# Fitting a minibinder to a putative pre-16S rRNA nuclease

How can a small protein cover greasy side chains when charged ones sit right beside them? This site on a putative pre-16S rRNA nuclease from Alphaproteobacteria mixes hydrophobic patches with arginines, acidic residues and an exposed strand edge. Burying nonpolar surface is usually favorable, but burying a charge or backbone group without a partner is costly.

Target sequence, possibly a single domain: MSIVALEDLPGHMPKGTTLAGLDLGTKTIGVAISDLGLTLASPRGVIRRAKFSKDADALLKLLAEQQVSGIVIGLPINMDGSQGPRAQATRAFVRNMEPLTELPFAFWDERLSTVAAERALIGMDVSRARRAERIDAAAAAFILQGALDRLSSL

Starting binder, 69 residues: PPSIQAAIWLLIVTGEIKTYEEAAKILRKEAAKRGMSPETVQKQLKSIKNMFDFLDKFDKGEYFLNKNQ

Predicted starting complex, target first:
């Protein structure tokens, strides 16, 4: 398995395959899947995290069922550019996946997605807790769509 | 810059757009302004519908992909 730049990811992908987007949380892994044309993301849902080996197995089975040949994973860098515990946990997750799959990974800087801006606004307004939950559930789709938009602009 | 359907997605998940018909109307209006192909419009309409279907599953607690119990 290799970590590649997003721009190089299509060169590692056979024709007729899809791209997955992941949002790594402490309790969940959000999953989105692209169309075959690599233009549009669709949210799929979340994997409830328990034990890494079981989580990885569930994820890889799902990705195989969906003809996935590449993975974009959100990298939650702080808005000031610093890398906190969430970003380090994401990097550790990818390292732990390395012996389990040949699928290439690319990071997507979550500051580049519209969901990061809305999460920041919601964090300032506690009365919008329901909105925060919906945004968190859909985050993988926003991550994947941002990456697909970038790839289409090359 | 995000795609039109990604911007509409944000309005859907925040509750500012509540129905597929509202979202589809906005998409078709913006698509006409930008001269988007019919194929692209239909794909984006499907993407919008998929977000509503997902959020319906979320609201029912039916969004977990693995059997956990």
């Amino acid at each position: 398995m290799s970590i590649v730049a997003l721009e190089d990811l299509p060169g590692h992908m056979p024709k007729g395959t899809t791209l997955a987007g992941l949002d790594l949380g402490t309790k969940t892994i959000g999953v989105a899947i692209s169309d075959l044309g690599l233009t549009l993301a669709s949210p799929r849902g979340v994997i409830r995290r328990a034990k890494f080996s079981k989580d990885a197995d569930a994820l890889l089975k799902l990705l195989a069922e969906q003809q996935v040949s590449g993975i974009v994973i959100g990298l939650p860098i702080n808005m000031d550019g610093s890398q906190g515990p969430r970003a380090q946990a994401t990097r550790a997750f990818v390292r732990n996946m390395e012996p389990l799959t040949e699928l290439p990974f690319a990071f997507w800087d979550e500051r580049l997605s519209t969901v990061a801006a809305e999460r920041a606004l919601i964090g300032m307004d506690v009365s919008r807790a329901r909105r925060a939950e919906r945004i968190d559930a859909a985050a993988a789709a926003f991550i994947l769509q941002g990456a697909l938009d970038r790839l289409s602009s090359l | 810059p995000p795609s039109i359907q990604a911007a509409i997605w944000l309005l859907i998940v925040t509750g500012e757009i509540k129905t597929y018909e509202e979202a589809a109307k906005i998409l078709r209006k913006e698509a006409a302004k930008r001269g988007m192909s019919p194929e692209t419009v239909q794909k984006q309409l499907k993407s919008i519908k998929n977000m509503f279907d997902f959020l319906d599953k979320f609201d029912k607690g039916e969004y977990f992909l693995n059997k956990n119990q």

All structures and binding effects here are model predictions, not experimental findings. Each round makes two swaps in the best binder so far, called the parent.

## Round 1

What follows from p.Pro2Ile near the N-terminus and p.Thr14Asp in helix 1?

Prediction: The variant scores level with the parent, which stays. Position 2 only grazes target Asp149 either way. Asp14 trades threonine's contacts with target Glu118 and Arg131 for a salt bridge to Arg128, but binder Asp59 loses its bridge to target Arg130. The changes may cancel.

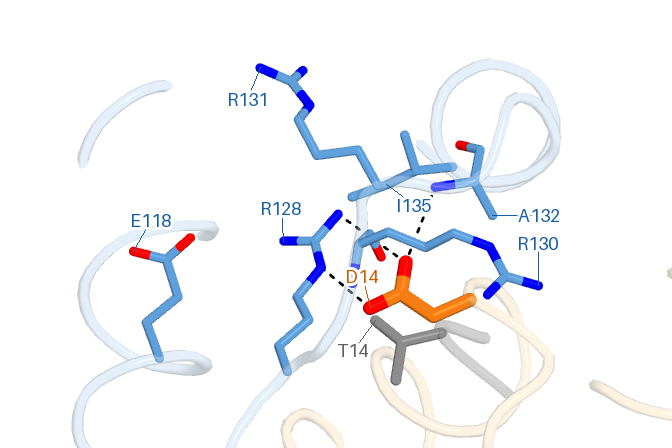
The p.Thr14Asp swap, old side chain gray and new orange, with target Glu118, Arg128 and Arg131 in blue. Only one of the repeated predictions is pictured each time, with dashes for its possible hydrogen bonds; some don't hold up in repeat predictions, and the text doesn't count them.

## Round 2

How does helix 3 take p.Met51Leu and p.Asp59Ile?

Prediction: Computed binding goes down sharply, and no reliable placement emerges. In the parent, Met51 rests against target Pro43 and Ala138, while Asp59 pairs with target Arg130 and Arg134. Leucine branches where methionine is flexible, and isoleucine has no charge, so either could be responsible.

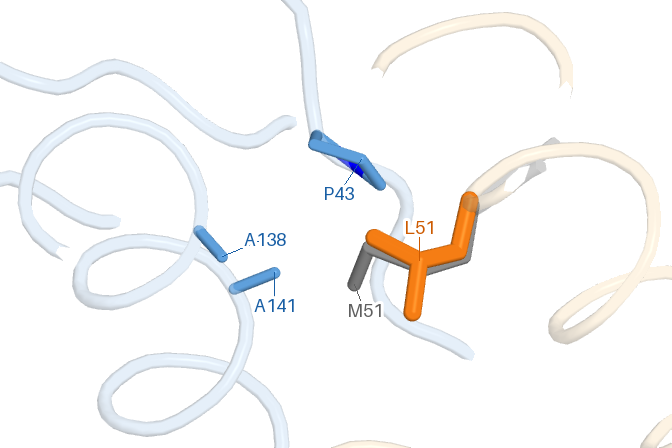
The p.Met51Leu swap beside target Pro43, Ala138 and Ala141.

## Round 3

What about p.Val13Ile in helix 1 with p.Phe64Leu in the C-terminal tail?

Prediction: The pair comes out even and is not kept. Ile13 still meets target Ile135 and Phe142, though a backbone hydrogen bond to Arg134 gives way to nonpolar contact. Leu64 covers target Val46 and Arg48 as phenylalanine does. Both sites seem to tolerate similar hydrophobic residues.

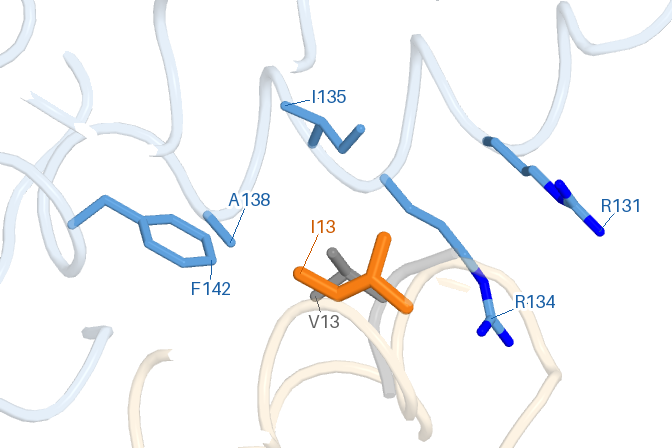
The p.Val13Ile swap with target Arg134, Ile135 and Phe142.

## Round 4

Where do p.Phe54Arg in helix 3 and p.Tyr63Phe in the tail leave the design?

Prediction: It scores far below the parent, with no trustworthy arrangement of the complex. The parent's Phe54 lies across target Pro43, Arg44, Gly45, Ala137 and Ala138, and its Tyr63 meets target Val46. Placing a charge on a mostly nonpolar patch seems a likelier cause than removing a hydroxyl.

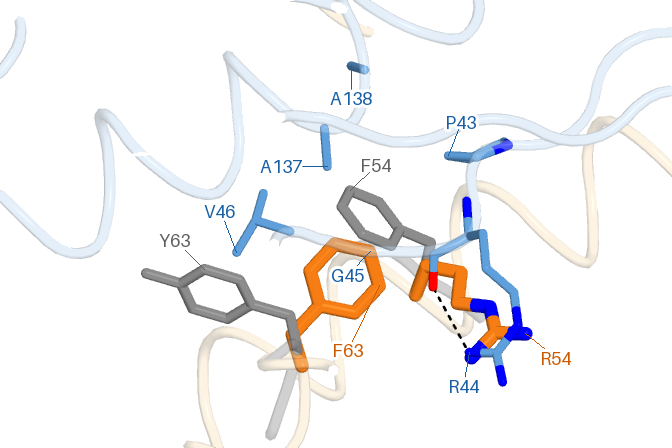
The p.Phe54Arg and p.Tyr63Phe swaps with target Pro43, Val46 and Ala137.

## Round 5

How does the tail respond to p.Tyr63Glu and p.Leu65Ile?

Prediction: Computed binding goes up, making this the new parent. Both positions keep their backbone hydrogen bonds to target Val46. Ile65 retains target Val31 and Gly45, releases Arg44, and adds Ile47 and Leu62. Its branched shape may suit this hydrophobic patch, although Glu63 could contribute too.

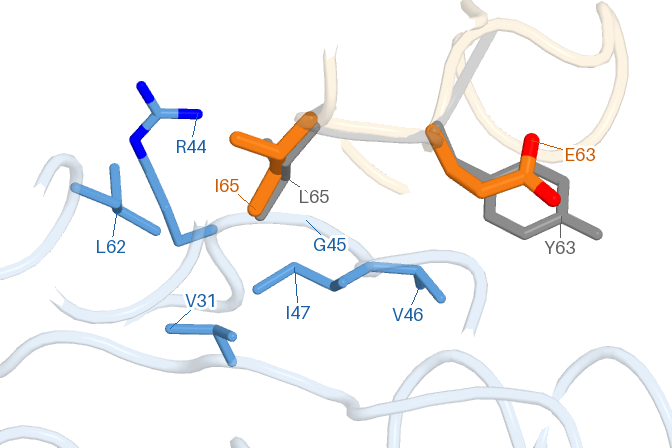
The p.Leu65Ile and p.Tyr63Glu swaps with target Val31, Val46, Ile47 and Leu62.

## Round 6

What comes of p.Glu16Gln, just after helix 1, with p.Phe54Leu?

Prediction: The variant comes out behind. Neutral Gln16 loses the salt bridge to target Arg131. Leu54 holds only target Pro43, giving up Arg44, Gly45 and Ala137. Binder Lys43 gains a bridge to target Asp35, apparently too little to offset the missing charge and ring.

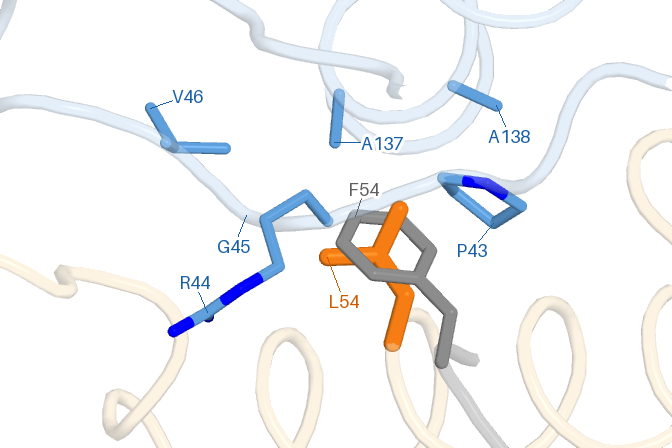
The p.Phe54Leu swap over target Pro43, Arg44, Gly45 and Ala137.

## Round 7

How do p.Glu16Asp and p.Phe64His compare with the parent?

Prediction: They score below it. Asp16 keeps the charge but is one carbon shorter and hardly reaches target Arg131. His64 hydrogen-bonds to target Arg48 yet leaves Val46, while binder Asn66 loses hold of target Ile47 and Arg48. Reach and nonpolar coverage may both matter.

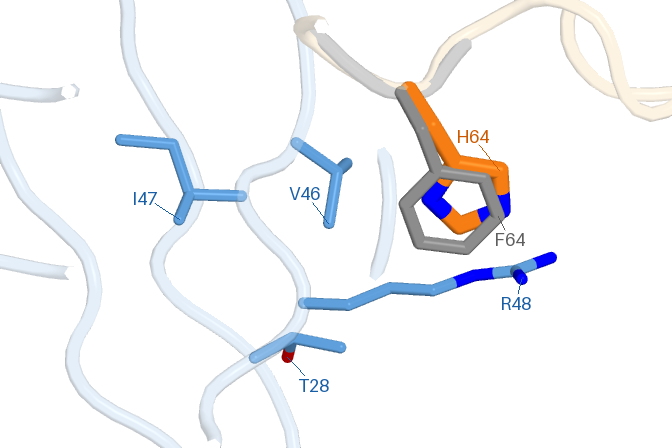
The p.Phe64His swap near target Val46, Ile47 and Arg48.

## Round 8

What happens with the neighboring swaps p.Ile65Val and p.Asn66Gln?

Prediction: Computed binding goes down. The smaller Val65 keeps target Gly45 and Leu62 but loses Val31, Ile47 and the backbone pairing with Val46. Gln66 finds no lasting partner, whereas asparagine touches target Ile47 and bonds to the Arg48 backbone. The tail seems to loosen from the strand.

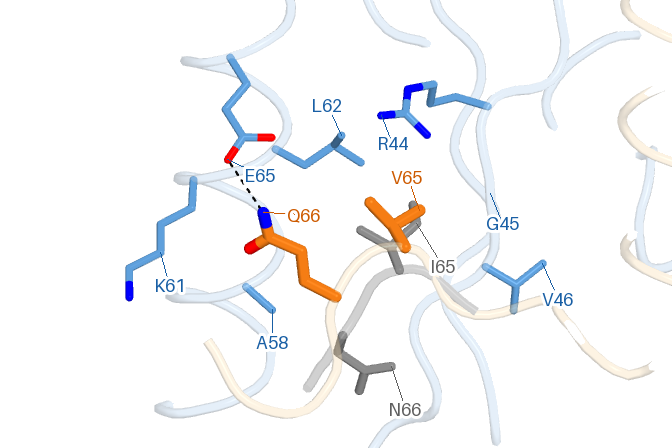
The p.Ile65Val and p.Asn66Gln swaps with target Gly45, Val46 and Leu62.

## Round 9

What is the effect of p.Ala6Ile in helix 1 and p.Gln44Asp in helix 3?

Prediction: The variant scores about the same and is set aside. Ile6 makes fuller contact with target Phe142 and Gln145, but binder Ser3 and Gln5 lose hydrogen bonds to target Asp149 and Gln145, respectively, perhaps offsetting that gain. Position 44 merely brushes target Leu40 either way.

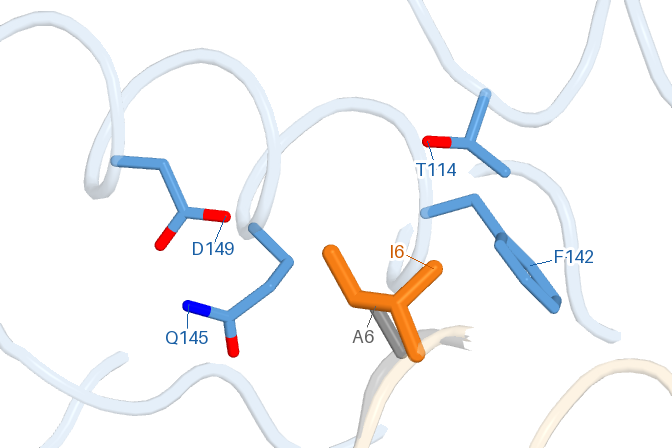
The p.Ala6Ile swap facing target Phe142, Gln145 and Asp149.

## Round 10

How does the design fare with p.Thr14Lys and p.Phe64Tyr?

Prediction: It scores far above the parent and replaces it. Lys14 exchanges a backbone hydrogen bond to target Arg131 for a salt bridge with Glu118, despite the like charge of nearby Arg128. Tyr64 keeps its ring against target Val46 and Arg48 and adds a hydrogen bond to that arginine. The binder also shifts, bringing its Pro2 onto target Ala120 and its Ala7 onto target Met124. Either swap, or both, could drive the gain.

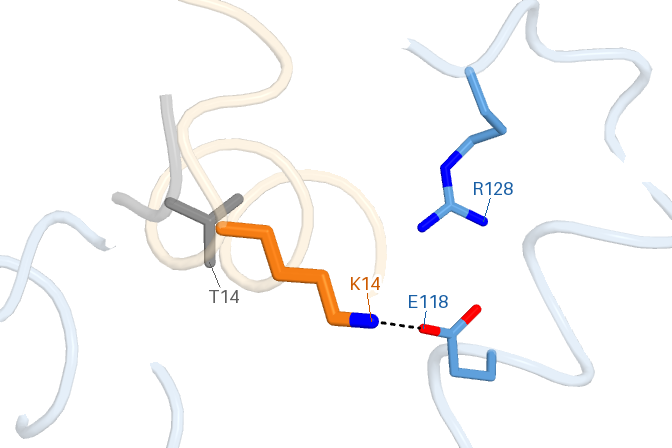
The p.Thr14Lys swap with target Glu118 and Arg128, the old binder overlaid on the new pose.

## Round 11

What do p.Glu16Ala and p.Glu63Phe do together?

Prediction: Computed binding goes down. The parent's Glu16 now pairs with target Arg128 and touches Ala129, and alanine does neither. Phe63 preserves the backbone bond to target Val46 without adding contacts. As in rounds 6 and 7, losing glutamate's salt bridge plausibly contributes.

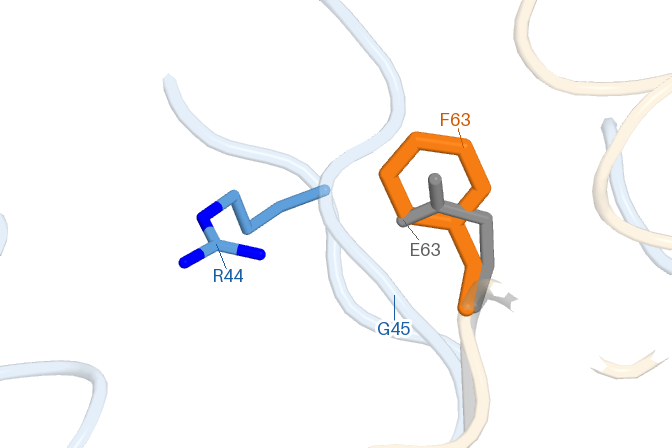
The p.Glu63Phe swap near target Arg44 and Gly45.

## Round 12

Which way does the prediction go for p.Ile12His in helix 1 and p.Lys43Leu in helix 3?

Prediction: The variant comes out far behind. Ile12 only skims target Ile135 and Ala138, whereas His12 hydrogen-bonds to Arg134. Leu43 forfeits the salt bridge to target Asp35 and most contact with Leu40. The binder moves, its N-terminus losing target Ala120 and Asp149, so displacement may outweigh the new bond.

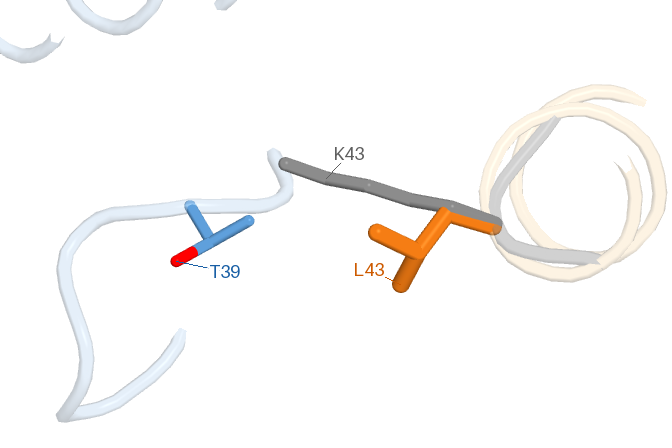
The p.Lys43Leu swap near target Thr39, the old binder overlaid on the new pose.

## Round 13

How does helix 1 handle p.Ala6Trp and p.Leu10Met?

Prediction: Computed binding goes down steeply. Trp6 presses against target Phe142 and Gln145, and Met10 trades target Ala117 for Ile135. Binder Pro2 and Gln5 lose nonpolar contacts. Isoleucine is tolerated at position 6 in round 9, but tryptophan may be too bulky, or methionine may fit poorly.

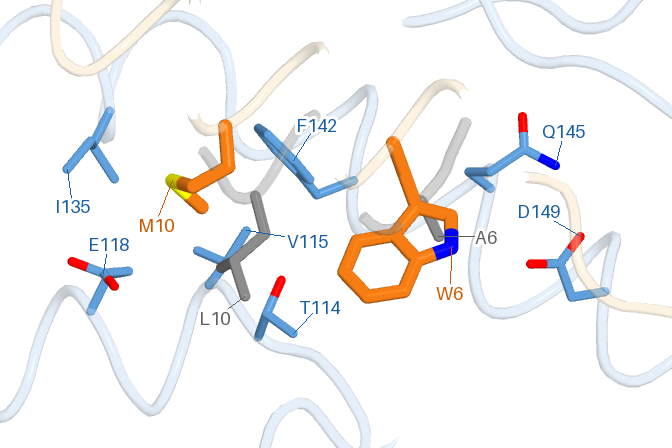
The p.Leu10Met and p.Ala6Trp swaps with target Glu118, Ile135, Phe142 and Gln145.

## Round 14

What results from p.Gln5Phe in helix 1 and p.Gln69Thr at the C-terminus?

Prediction: The pair scores far below the parent. Phe5 touches target Leu40 and Gln145 just as glutamine does, and Thr69 loses only a faint contact with target Lys54. Hydrogen bonds vanish from binder Ser3 to target Asp149 and from binder Trp9 to target Ala41. These changes only partly explain so large a drop.

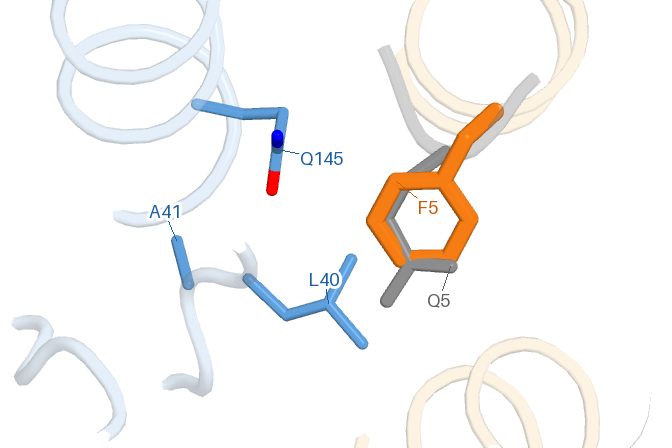
The p.Gln5Phe swap with target Leu40, Ala41 and Gln145.

## Round 15

Where does p.Ala6Glu with p.Ile65Leu land?

Prediction: It comes out far behind. Glu6 hydrogen-bonds to target Thr114 but sits close to the negative Asp149, and the binder shifts. Leu65 regains target Arg44 and drops Leu62. Charge repulsion is a plausible cause, though undoing a round 5 swap may also cost something.

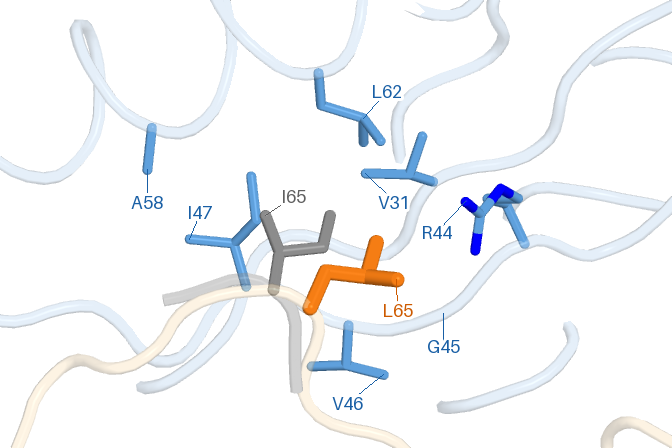
The p.Ile65Leu swap with target Val31, Arg44, Ile47 and Leu62.

## Round 16

What do the aromatic swaps p.Lys43Phe and p.Asn66Tyr bring?

Prediction: Computed binding holds steady, and the parent stays. Phe43 touches target Asp35 and Leu40 without a salt bridge, suggesting that the bridge is replaceable. Tyr66 hydrogen-bonds to target Arg44, pairs with the Val46 and Arg48 backbone, and meets Ile47 and Leu62. However, binder Glu63 and Tyr64 lose their contacts with target Val46.

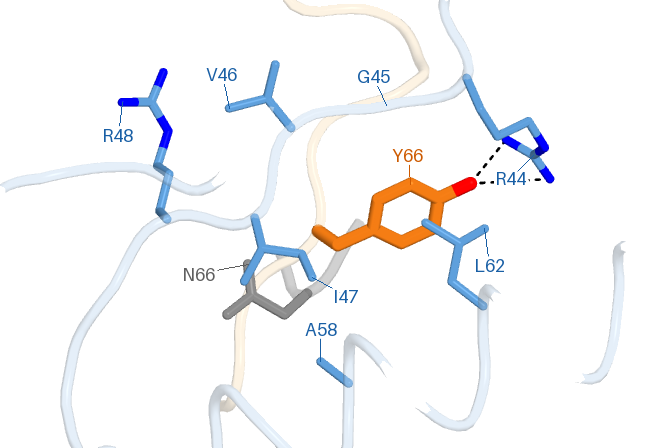
The p.Asn66Tyr swap with target Arg44, Val46, Arg48 and Leu62.

## Round 17

How do p.Lys14Thr and p.Gln69Met perform?

Prediction: The variant scores far below the parent. Thr14 abandons the salt bridge to target Glu118 and returns to Arg131, while Met69 reaches target Ala58. The binder shifts and loses target Ala120. Because Tyr64 remains, this points to Lys14 as important in round 10, though Met69 clouds the comparison.

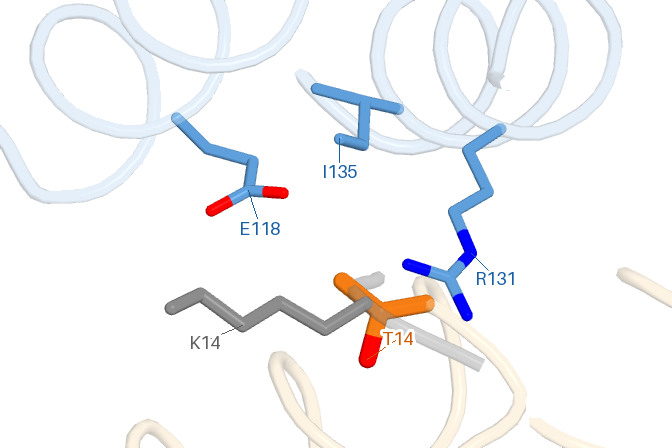
The p.Lys14Thr swap with target Glu118, Arg131 and Ile135, the old binder overlaid on the new pose.

## Round 18

What is the outcome of p.Ala7Phe in helix 1 and p.Glu30Asp in helix 2?

Prediction: Computed binding goes down sharply. The parent's Ala7 nestles against target Leu121 and Met124, and its Glu30 also touches Met124. Neither replacement keeps a stable contact, and the binder moves. Phenylalanine may be too large here, or aspartate too short.

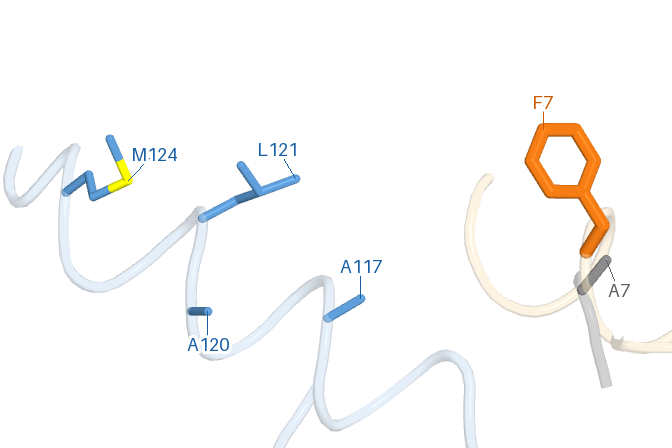
The p.Ala7Phe swap near target Ala120, Leu121 and Met124.

## The resulting design

The round 10 design is the best overall, carrying p.Thr14Lys, p.Tyr63Glu, p.Phe64Tyr and p.Leu65Ile. It scores far above the start, with a confidently predicted interface.

Final sequence: PPSIQAAIWLLIVKGEIKTYEEAAKILRKEAAKRGMSPETVQKQLKSIKNMFDFLDKFDKGEEYINKNQ

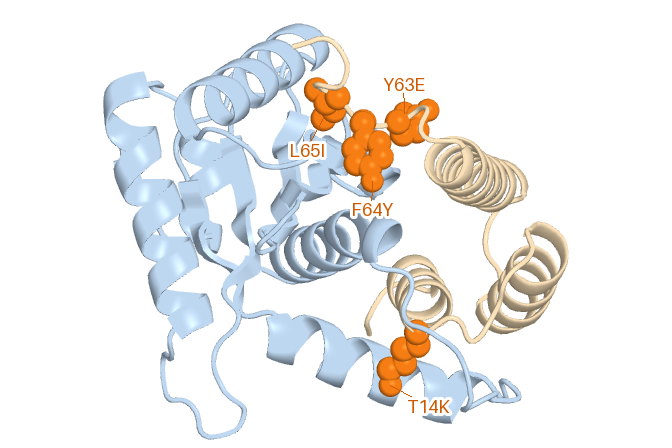
The final complex, target pale blue and binder pale orange, with side chains that differ from the start as orange spheres.

## What this target wants

Since all swaps come in pairs, single-position preferences are inferences.

Along helix 1, the predictions favor small Ala7 against target Leu121 and Met124, and hydrophobic Trp9 and Leu10 around target Phe142. They also favor long, complementary charges: Lys14 for target Glu118 and Glu16 for target Arg128.

In helix 3, the favored designs keep flexible Met51 and aromatic Phe54 over the target patch formed by Pro43, Ala137 and Ala138. In the tail, they pair their backbone with target Val46, set Ile65 among target Val31, Ile47 and Leu62, and offer target Arg48 both a ring and a hydroxyl through Tyr64.

The predictions argue against tryptophan or an acid at binder position 6, large rings at 5 or 7, a shorter or neutral residue at 16, a charged or smaller one at 54, and valine at 65. They favor new contacts that leave the binder's existing fit intact.